Editing a minibinder against a mycobacterial core-binding domain protein

The target is a core-binding (CB) domain-containing protein from Mycobacterium.

Target sequence: MSRISTIHITGPPTAFGAYSRAWVEQRPISGSTRAPYRRLLTEHILPTFAALSVSDISAEAVAIWHADTAPSTPVTRIHAYALLRSIMQDALDRNLIEFNPCARLRM

Starting binder sequence: MRRKLTEEEILREFERHFDAYLRRQRAARRAGDEEAAFEAMDEFAREVFELWPRLEDDSEEAWDSLMAAQNRIYRRRIREAR

In silico complex, binder last:
């Protein structure tokens, strides 16, 4: 139903980079607390996913990324995973994707 | 607004969640239950992530200190568990 999705946003509205940055800016947290989320997104998530559409991020891509990200700082990896999972859950809740690709990460 | 926590309080909660995670992960792997192993990791990740915004001192230096301390604790505990 194209009329239901009539909010016009300049640029590609489903690009992960733009989507994830908007998600971080909209969290109900203080501006000071937001800076670590921006750094985590920029340093550990966006290099892999920024140019992809949110609908193109596969469970396989997430598994490969998770295995490779922040290998010397496992708690940093945990935070990066949780941030990505939360962003993709928001995309699922908004019906931009049919599955959260983080939901069945094989370890 | 949820009560803010000192670094020491967050690290204490982190270790409590980590102990529970290690127990759940060992039990799941012993049973060959990969779904339970994933759920243990996913629960831990959410618990750790929710502690982060509660740090009372929100300077970048304090955030870096907290992350470094958590990583040191994690690496130490994983080595000891082998």
């Amino acid at each position: 139903m194209s009329r239901i999705s009539t909010i016009h946003i300049t640029g590609p509205p489903t690009a992960f980079g733009a989507y994830s940055r908007a998600w971080v800016e909209q969290r109900p947290i203080s501006g000071s607390t937001r800076a670590p989320y921006r750094r985590l997104l920029t340093e550990h998530i966006l290099p892999t996913f920024a140019a992809l559409s949110v609908s193109d991020i596969s469970a396989e891509a997430v598994a490969i990324w998770h295995a490779d990200t922040a290998p010397s700082t496992p708690v940093t990896r945990i935070h990066a995973y949780a941030l990505l999972r939360s962003i993709m859950q928001d995309a699922l809740d908004r019906n931009l994707i049919e599955f959260n690709p983080c939901a069945r990460l094989r370890m | 607004m949820r009560r803010k926590l000192t670094e020491e309080e967050i690290l204490r909660e982190f270790e409590r969640h980590f102990d529970a995670y290690l127990r759940r992960q060992r039990a799941a792997r012993r049973a060959g239950d990969e779904e339970a192993a994933f759920e243990a990791m996913d629960e831990f990740a959410r618990e750790v992530f929710e502690l982060w915004p509660r740090l009372e001192d929100d300077s970048e230096e304090a955030w870096d200190s907290l992350m470094a301390a958590q990583n040191r604790i994690y690496r130490r505990r994983i080595r000891e568990a082998r």

All structures and binding outcomes here come from computation, and none has been measured.

Phe49, in the binder's second helix, rests against the target's Tyr37, Ala82 and Leu83. What does Phe49Leu do?

Predicted binding is about the same, so the starting design remains the parent sequence. Leucine still touches Tyr37 and Ala82 but no longer reaches Leu83. A smaller hydrophobic side chain seems to cover enough of this patch.

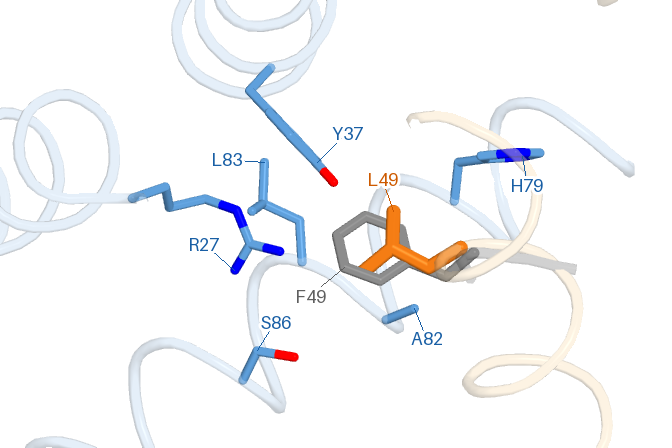
Phe49Leu, with the old side chain in gray, the new one in orange and target residues, including Tyr37, Ala82 and Leu83, in blue. Here and below, any dashes link polar atoms that lie close in one sampled model; a bond that most other predictions lack is treated as absent in the text.

Met41, on the same helix, lies against the target's Tyr81. How does the Met41Ile mutant compare with the parent sequence?

It underperforms in silico and is set aside. Ile41 makes no lasting contact with the target. Isoleucine is hydrophobic too, but it is shorter and branches near the backbone, so it probably lacks the reach this position needs.

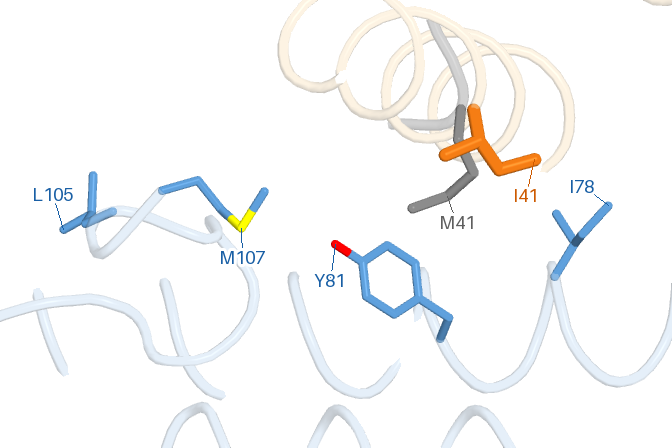
Met41Ile beside the target's Ile78, Tyr81, Leu105 and Met107.

Further along the second helix, Trp52 spreads across the target's Pro36, Tyr37, Leu40 and His79. What follows from Trp52Met?

Predicted binding is stronger, and this mutant becomes the parent sequence. Met52 touches only His79 in this model, so the contacts alone do not explain the gain. A flexible chain may let the helices settle together more easily than a large, rigid ring does.

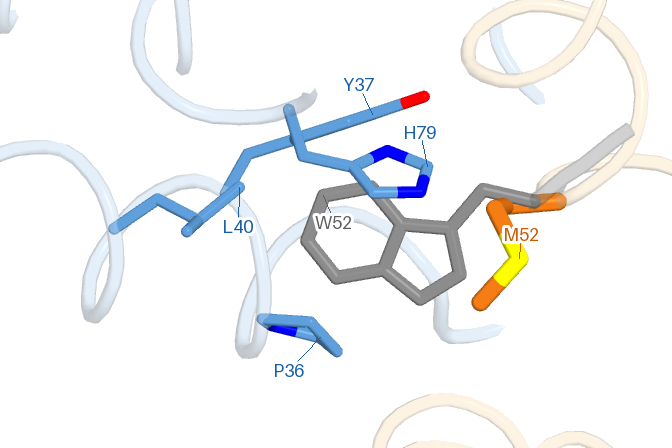
Trp52Met with the target's Pro36, Tyr37, Leu40 and His79.

Glu50, also in the second helix, has no regular partner on the target. Does reversing its charge with Glu50Arg matter?

The edit is expected to make little difference and is not kept. Arg50 finds no regular partner either, which is probably why both charges are tolerated.

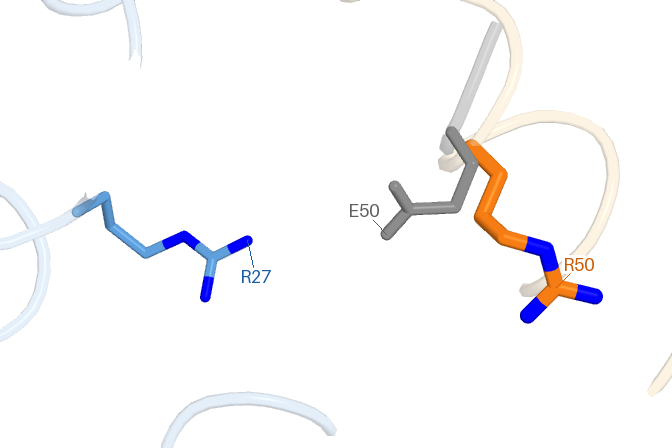
Glu50Arg and the target's Arg27.

In the binder's third helix, Trp63 now leans on the target's Pro36. What is the effect of Trp63His?

This mutant outperforms the parent sequence in silico, and the edit is carried forward. His63 keeps the Pro36 contact. Elsewhere, binder Lys4 gains a hydrogen bond to target Ser32, while binder Val48 and Met52 meet target Ile78 and Tyr37, respectively. The smaller ring may give the surrounding surfaces room to fit together.

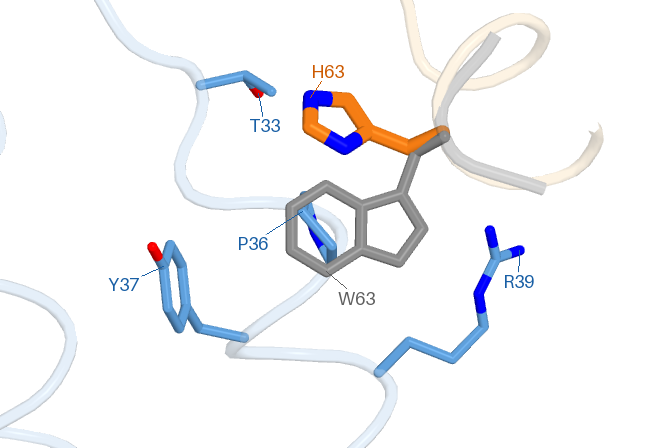
Trp63His near the target's Thr33, Pro36, Tyr37 and Arg39.

Asn71, in the third helix, touches the target's Thr73 and Val75 and hydrogen-bonds to Thr76 and the backbone of Val75. How does Asn71Asp fare?

Predicted binding is far weaker, and asparagine stays. Asp71 keeps its contacts with Val75 but loses Thr73 and the bond to Thr76. The contacts just gained by binder Lys4, Val48 and Met52 also vanish, although binder His63 now touches target Thr33 and binder Gln70 bonds to target His79. Aspartate has nearly the shape of asparagine, but it is charged and lacks the amide's hydrogen-bond donor. Either difference could be costly in a snug polar site.

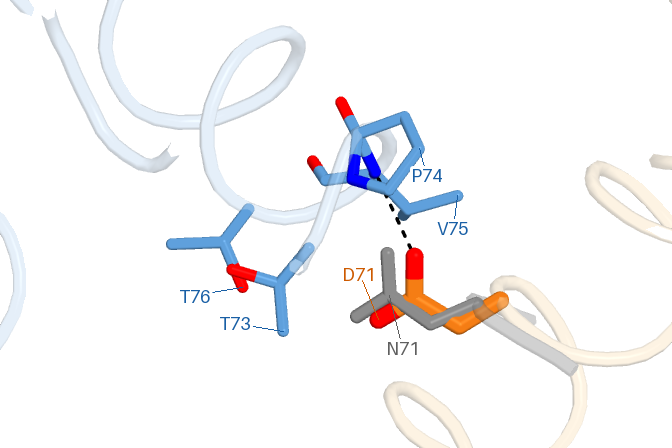
Asn71Asp with the target's Thr73, Pro74, Val75 and Thr76.

One turn further on, binder Arg75 hydrogen-bonds to the backbone of target Ser72 and lies against Pro74. What happens with Arg75Leu?

The mutant performs about as well in silico, and the parent sequence stands. Leucine gives up the hydrogen bond but still touches Pro74, which suggests that the bond adds little.

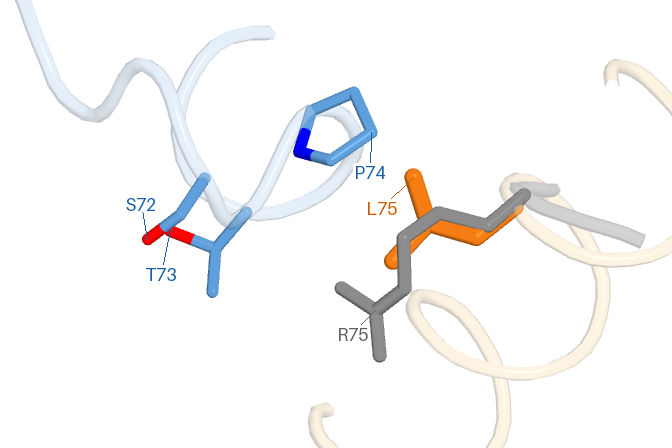
Arg75Leu beside the target's Ser72, Thr73 and Pro74.

Back in the second helix, Met41 still contacts the target's Tyr81. What does Met41Tyr do?

The edit is expected to help, and it joins the parent sequence. Tyr41 fits against the target's His66, Ile78, Tyr81 and Met107 and hydrogen-bonds to His66. Elsewhere, binder Asp58 gains a hydrogen bond to target Ser30, while binder Lys4 loses its bond to Ser32. Reach is a likely explanation at this position: isoleucine falls short, methionine gets to Tyr81, and tyrosine spans a wider patch with a polar group at its tip.

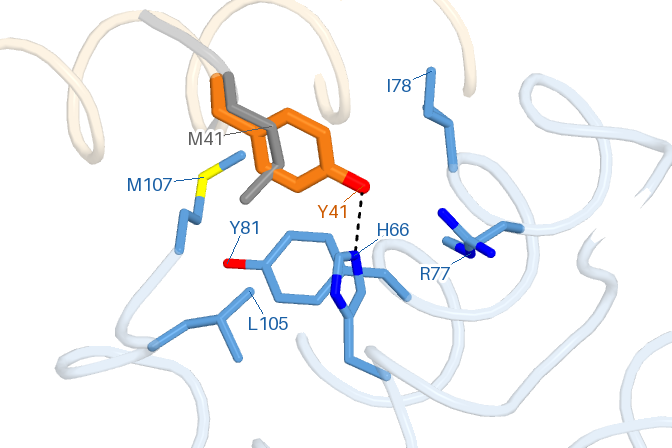
Met41Tyr among target residues including His66, Ile78, Tyr81 and Met107.

Gln25, in the binder's first helix, only grazes the target's Met107. What comes of Gln25Leu?

Predicted binding hardly changes, and the edit is dropped. Leu25 forms no persistent contact, so it probably sits too far away to use its hydrophobic surface. Binder Arg46 comes up against the like-charged target Arg85, with no evident net cost.

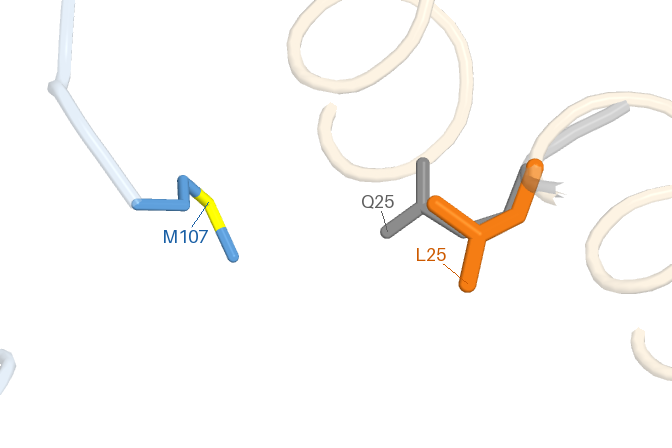
Gln25Leu and the target's Met107.

Asp42, in the second helix, hydrogen-bonds to the target's Tyr81 and lies against its Arg85 in a salt bridge. How does the longer acid of Asp42Glu compare?

The two are about level in silico, so aspartate stays. Glu42 loses the bond to Tyr81 but keeps both the packing and the salt bridge with Arg85. Either acid appears able to serve that flexible arginine.

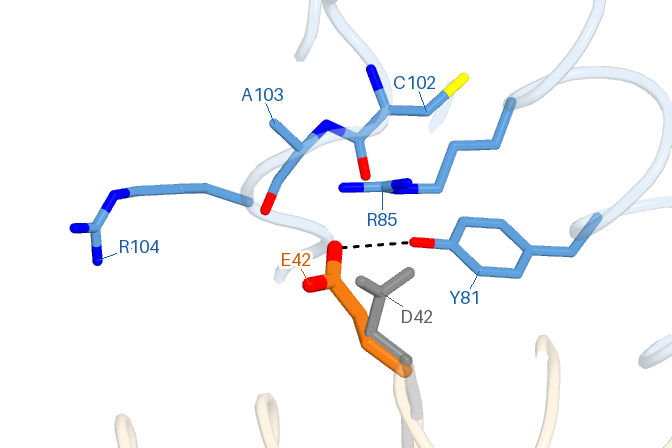
Asp42Glu near target residues including Tyr81, Arg85 and Arg104.

Binder Glu50 still has no settled contact with the target. What does Glu50Arg do now that the parent sequence includes His63 and Tyr41?

Again predicted binding is essentially unchanged, and the edit is left out. Binder Arg46 approaches target Arg85, but Arg50 itself remains unpartnered, as would be expected of a position outside the interface.

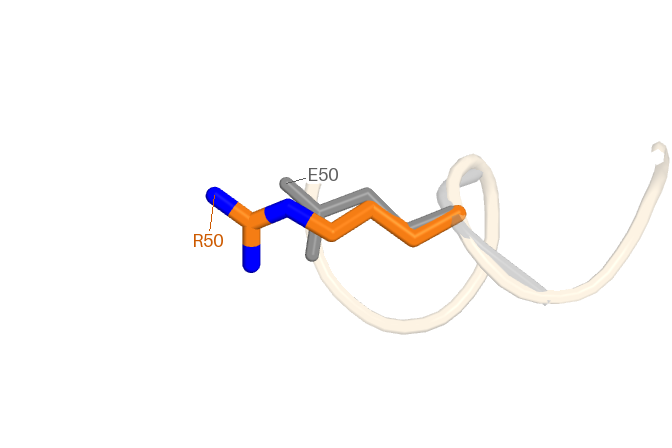
Glu50Arg, with no target residue close enough to be drawn.

Pro53, late in the binder's second helix, brushes the target's Thr33 and Tyr37. What is the result of Pro53Gly?

The edit is expected neither to help nor to hurt, and proline remains. Gly53 just skims Tyr37, and binder Asp58 loses its bond to target Ser30. Glycine allows much more backbone freedom than proline, so rigidity here seems unimportant to the prediction.

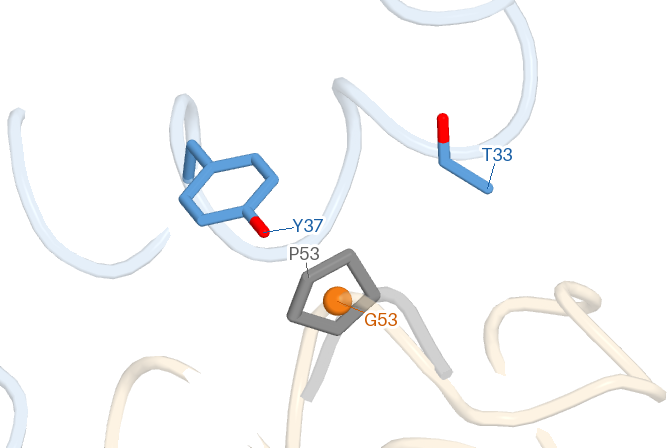
Pro53Gly beside the target's Thr33 and Tyr37.

Glu60, early in the third helix, forms a salt bridge with the target's Arg39. What happens with the uncharged side chain of Glu60Thr?

Predicted binding stays about where it was, and the parent sequence is retained. Thr60 has only a glancing contact with Arg39. The lost salt bridge may be worth little, as is common for charge pairs exposed to water.

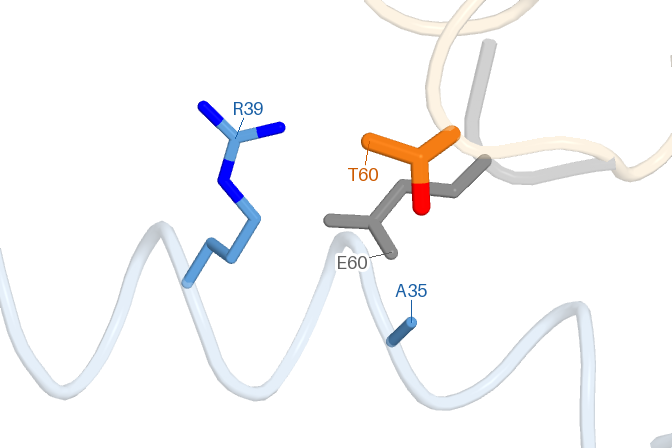
Glu60Thr with the target's Ala35 and Arg39.

And if the same binder glutamate, paired with target Arg39, takes the opposite charge through Glu60Arg?

This mutant also roughly matches the parent sequence in silico and is not adopted. Arg60 lies against Arg39 despite their like charges, and binder Asp58 loses its bond to target Ser30. With negative, neutral and positive side chains all faring alike, charge at position 60 appears to count for little.

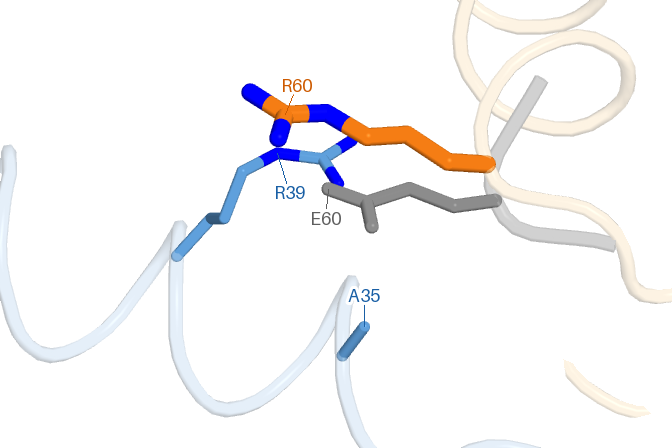
Glu60Arg with the target's Ala35 and Arg39.

Binder Arg75 still bonds to the backbone of target Ser72 and touches Pro74. How does Arg75Leu fare with Tyr41 in place?

Little changes in predicted binding, so arginine stays. Leu75 again keeps only the Pro74 contact. Binder Lys4 and the backbone of binder Pro53 gain hydrogen bonds to target Ser32, while binder Asp58 loses its bond to Ser30. The Ser72 bond looks dispensable in both backgrounds.

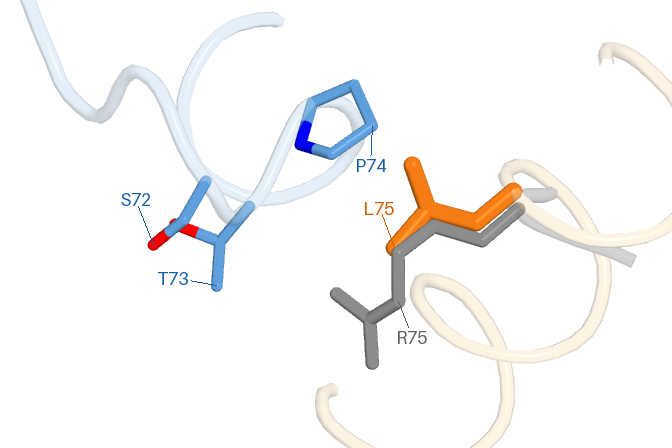
Arg75Leu near the target's Ser72, Thr73 and Pro74.

Binder Pro53 makes only light contact with the target's Thr33 and Tyr37. What does the much larger side chain of Pro53Trp bring?

The edit is expected to hurt and is discarded. Yet Trp53 presses against both residues and hydrogen-bonds to Tyr37, and binder Gln70 gains a bond to target His79. These contacts do not account for the loss. Since proline and glycine are both tolerated, the bulky ring may disturb how the binder sits.

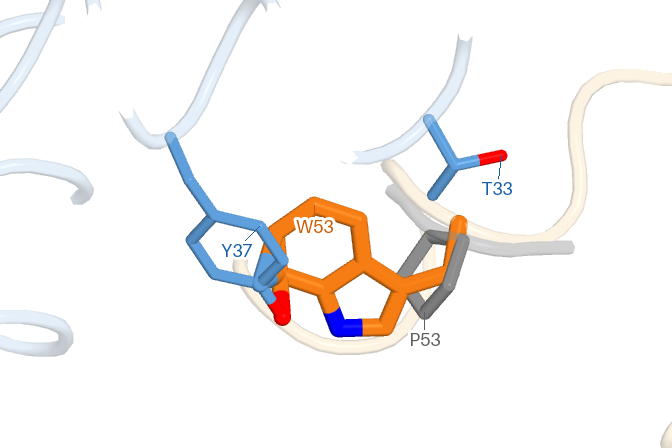
Pro53Trp beside the target's Thr33 and Tyr37.

Asp58, in the loop between the binder's second and third helices, touches the target's Ser32 and Thr33. It also hydrogen-bonds to target Ser30 and to both the side chain and backbone of Thr33. What does Asp58Ser do?

The mutant is about even with the parent sequence in silico and is not kept. Ser58 loses the hydrogen bonds and only grazes Thr33. Those bonds may do little more than replace ones that the same groups would otherwise make with water.

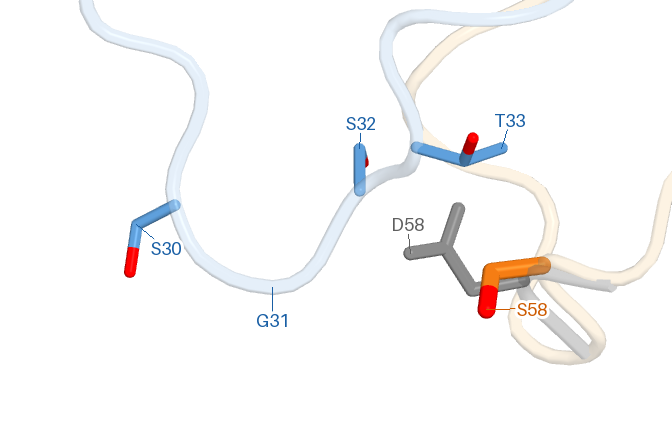
Asp58Ser with the target's Ser30, Gly31, Ser32 and Thr33.

The best design overall carries Met41Tyr, Trp52Met and Trp63His. Its predicted binding is far stronger than that of the starting design, and its interface is modelled with confidence.

Final binder sequence: MRRKLTEEEILREFERHFDAYLRRQRAARRAGDEEAAFEAYDEFAREVFELMPRLEDDSEEAHDSLMAAQNRIYRRRIREAR

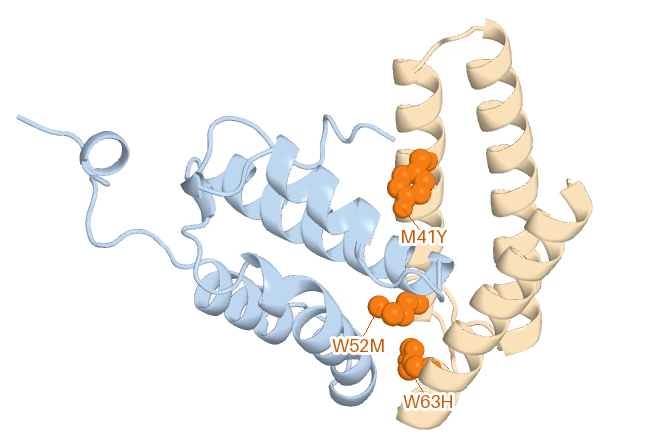
The whole final complex, with the target in pale blue, the binder in pale orange and the side chains changed by Met41Tyr, Trp52Met and Trp63His as orange spheres.

The predictions favor a binder whose second and third helices cover the target's surface from Thr73 to Arg85 and around Pro36 and Tyr37. At binder position 41 they favor tyrosine, which reaches the target's His66, Ile78, Tyr81 and Met107. At position 71 they strongly prefer asparagine, a neutral amide bonded to target Thr76 and the Val75 backbone, over aspartate. Near target Pro36 they favor moderate size, with methionine at 52 and histidine at 63.

Binder Phe14, Phe38, Phe44, Ala45, Val48, Met67 and Tyr74 supply further hydrophobic contact, and binder Asp64 pairs with target Arg39, though no mutant tests these positions. Binder position 49 accepts phenylalanine or leucine, and 42 accepts either acid opposite target Arg85. Positions 25, 50, 58, 60 and 75 tolerate the substitutions tried, even where a hydrogen bond or salt bridge is lost.

The choices to avoid, according to the predictions, are aspartate at 71, the short, branched isoleucine at 41, and tryptophan at 52, 53 or 63, where a smaller side chain does better even when it touches less of the target.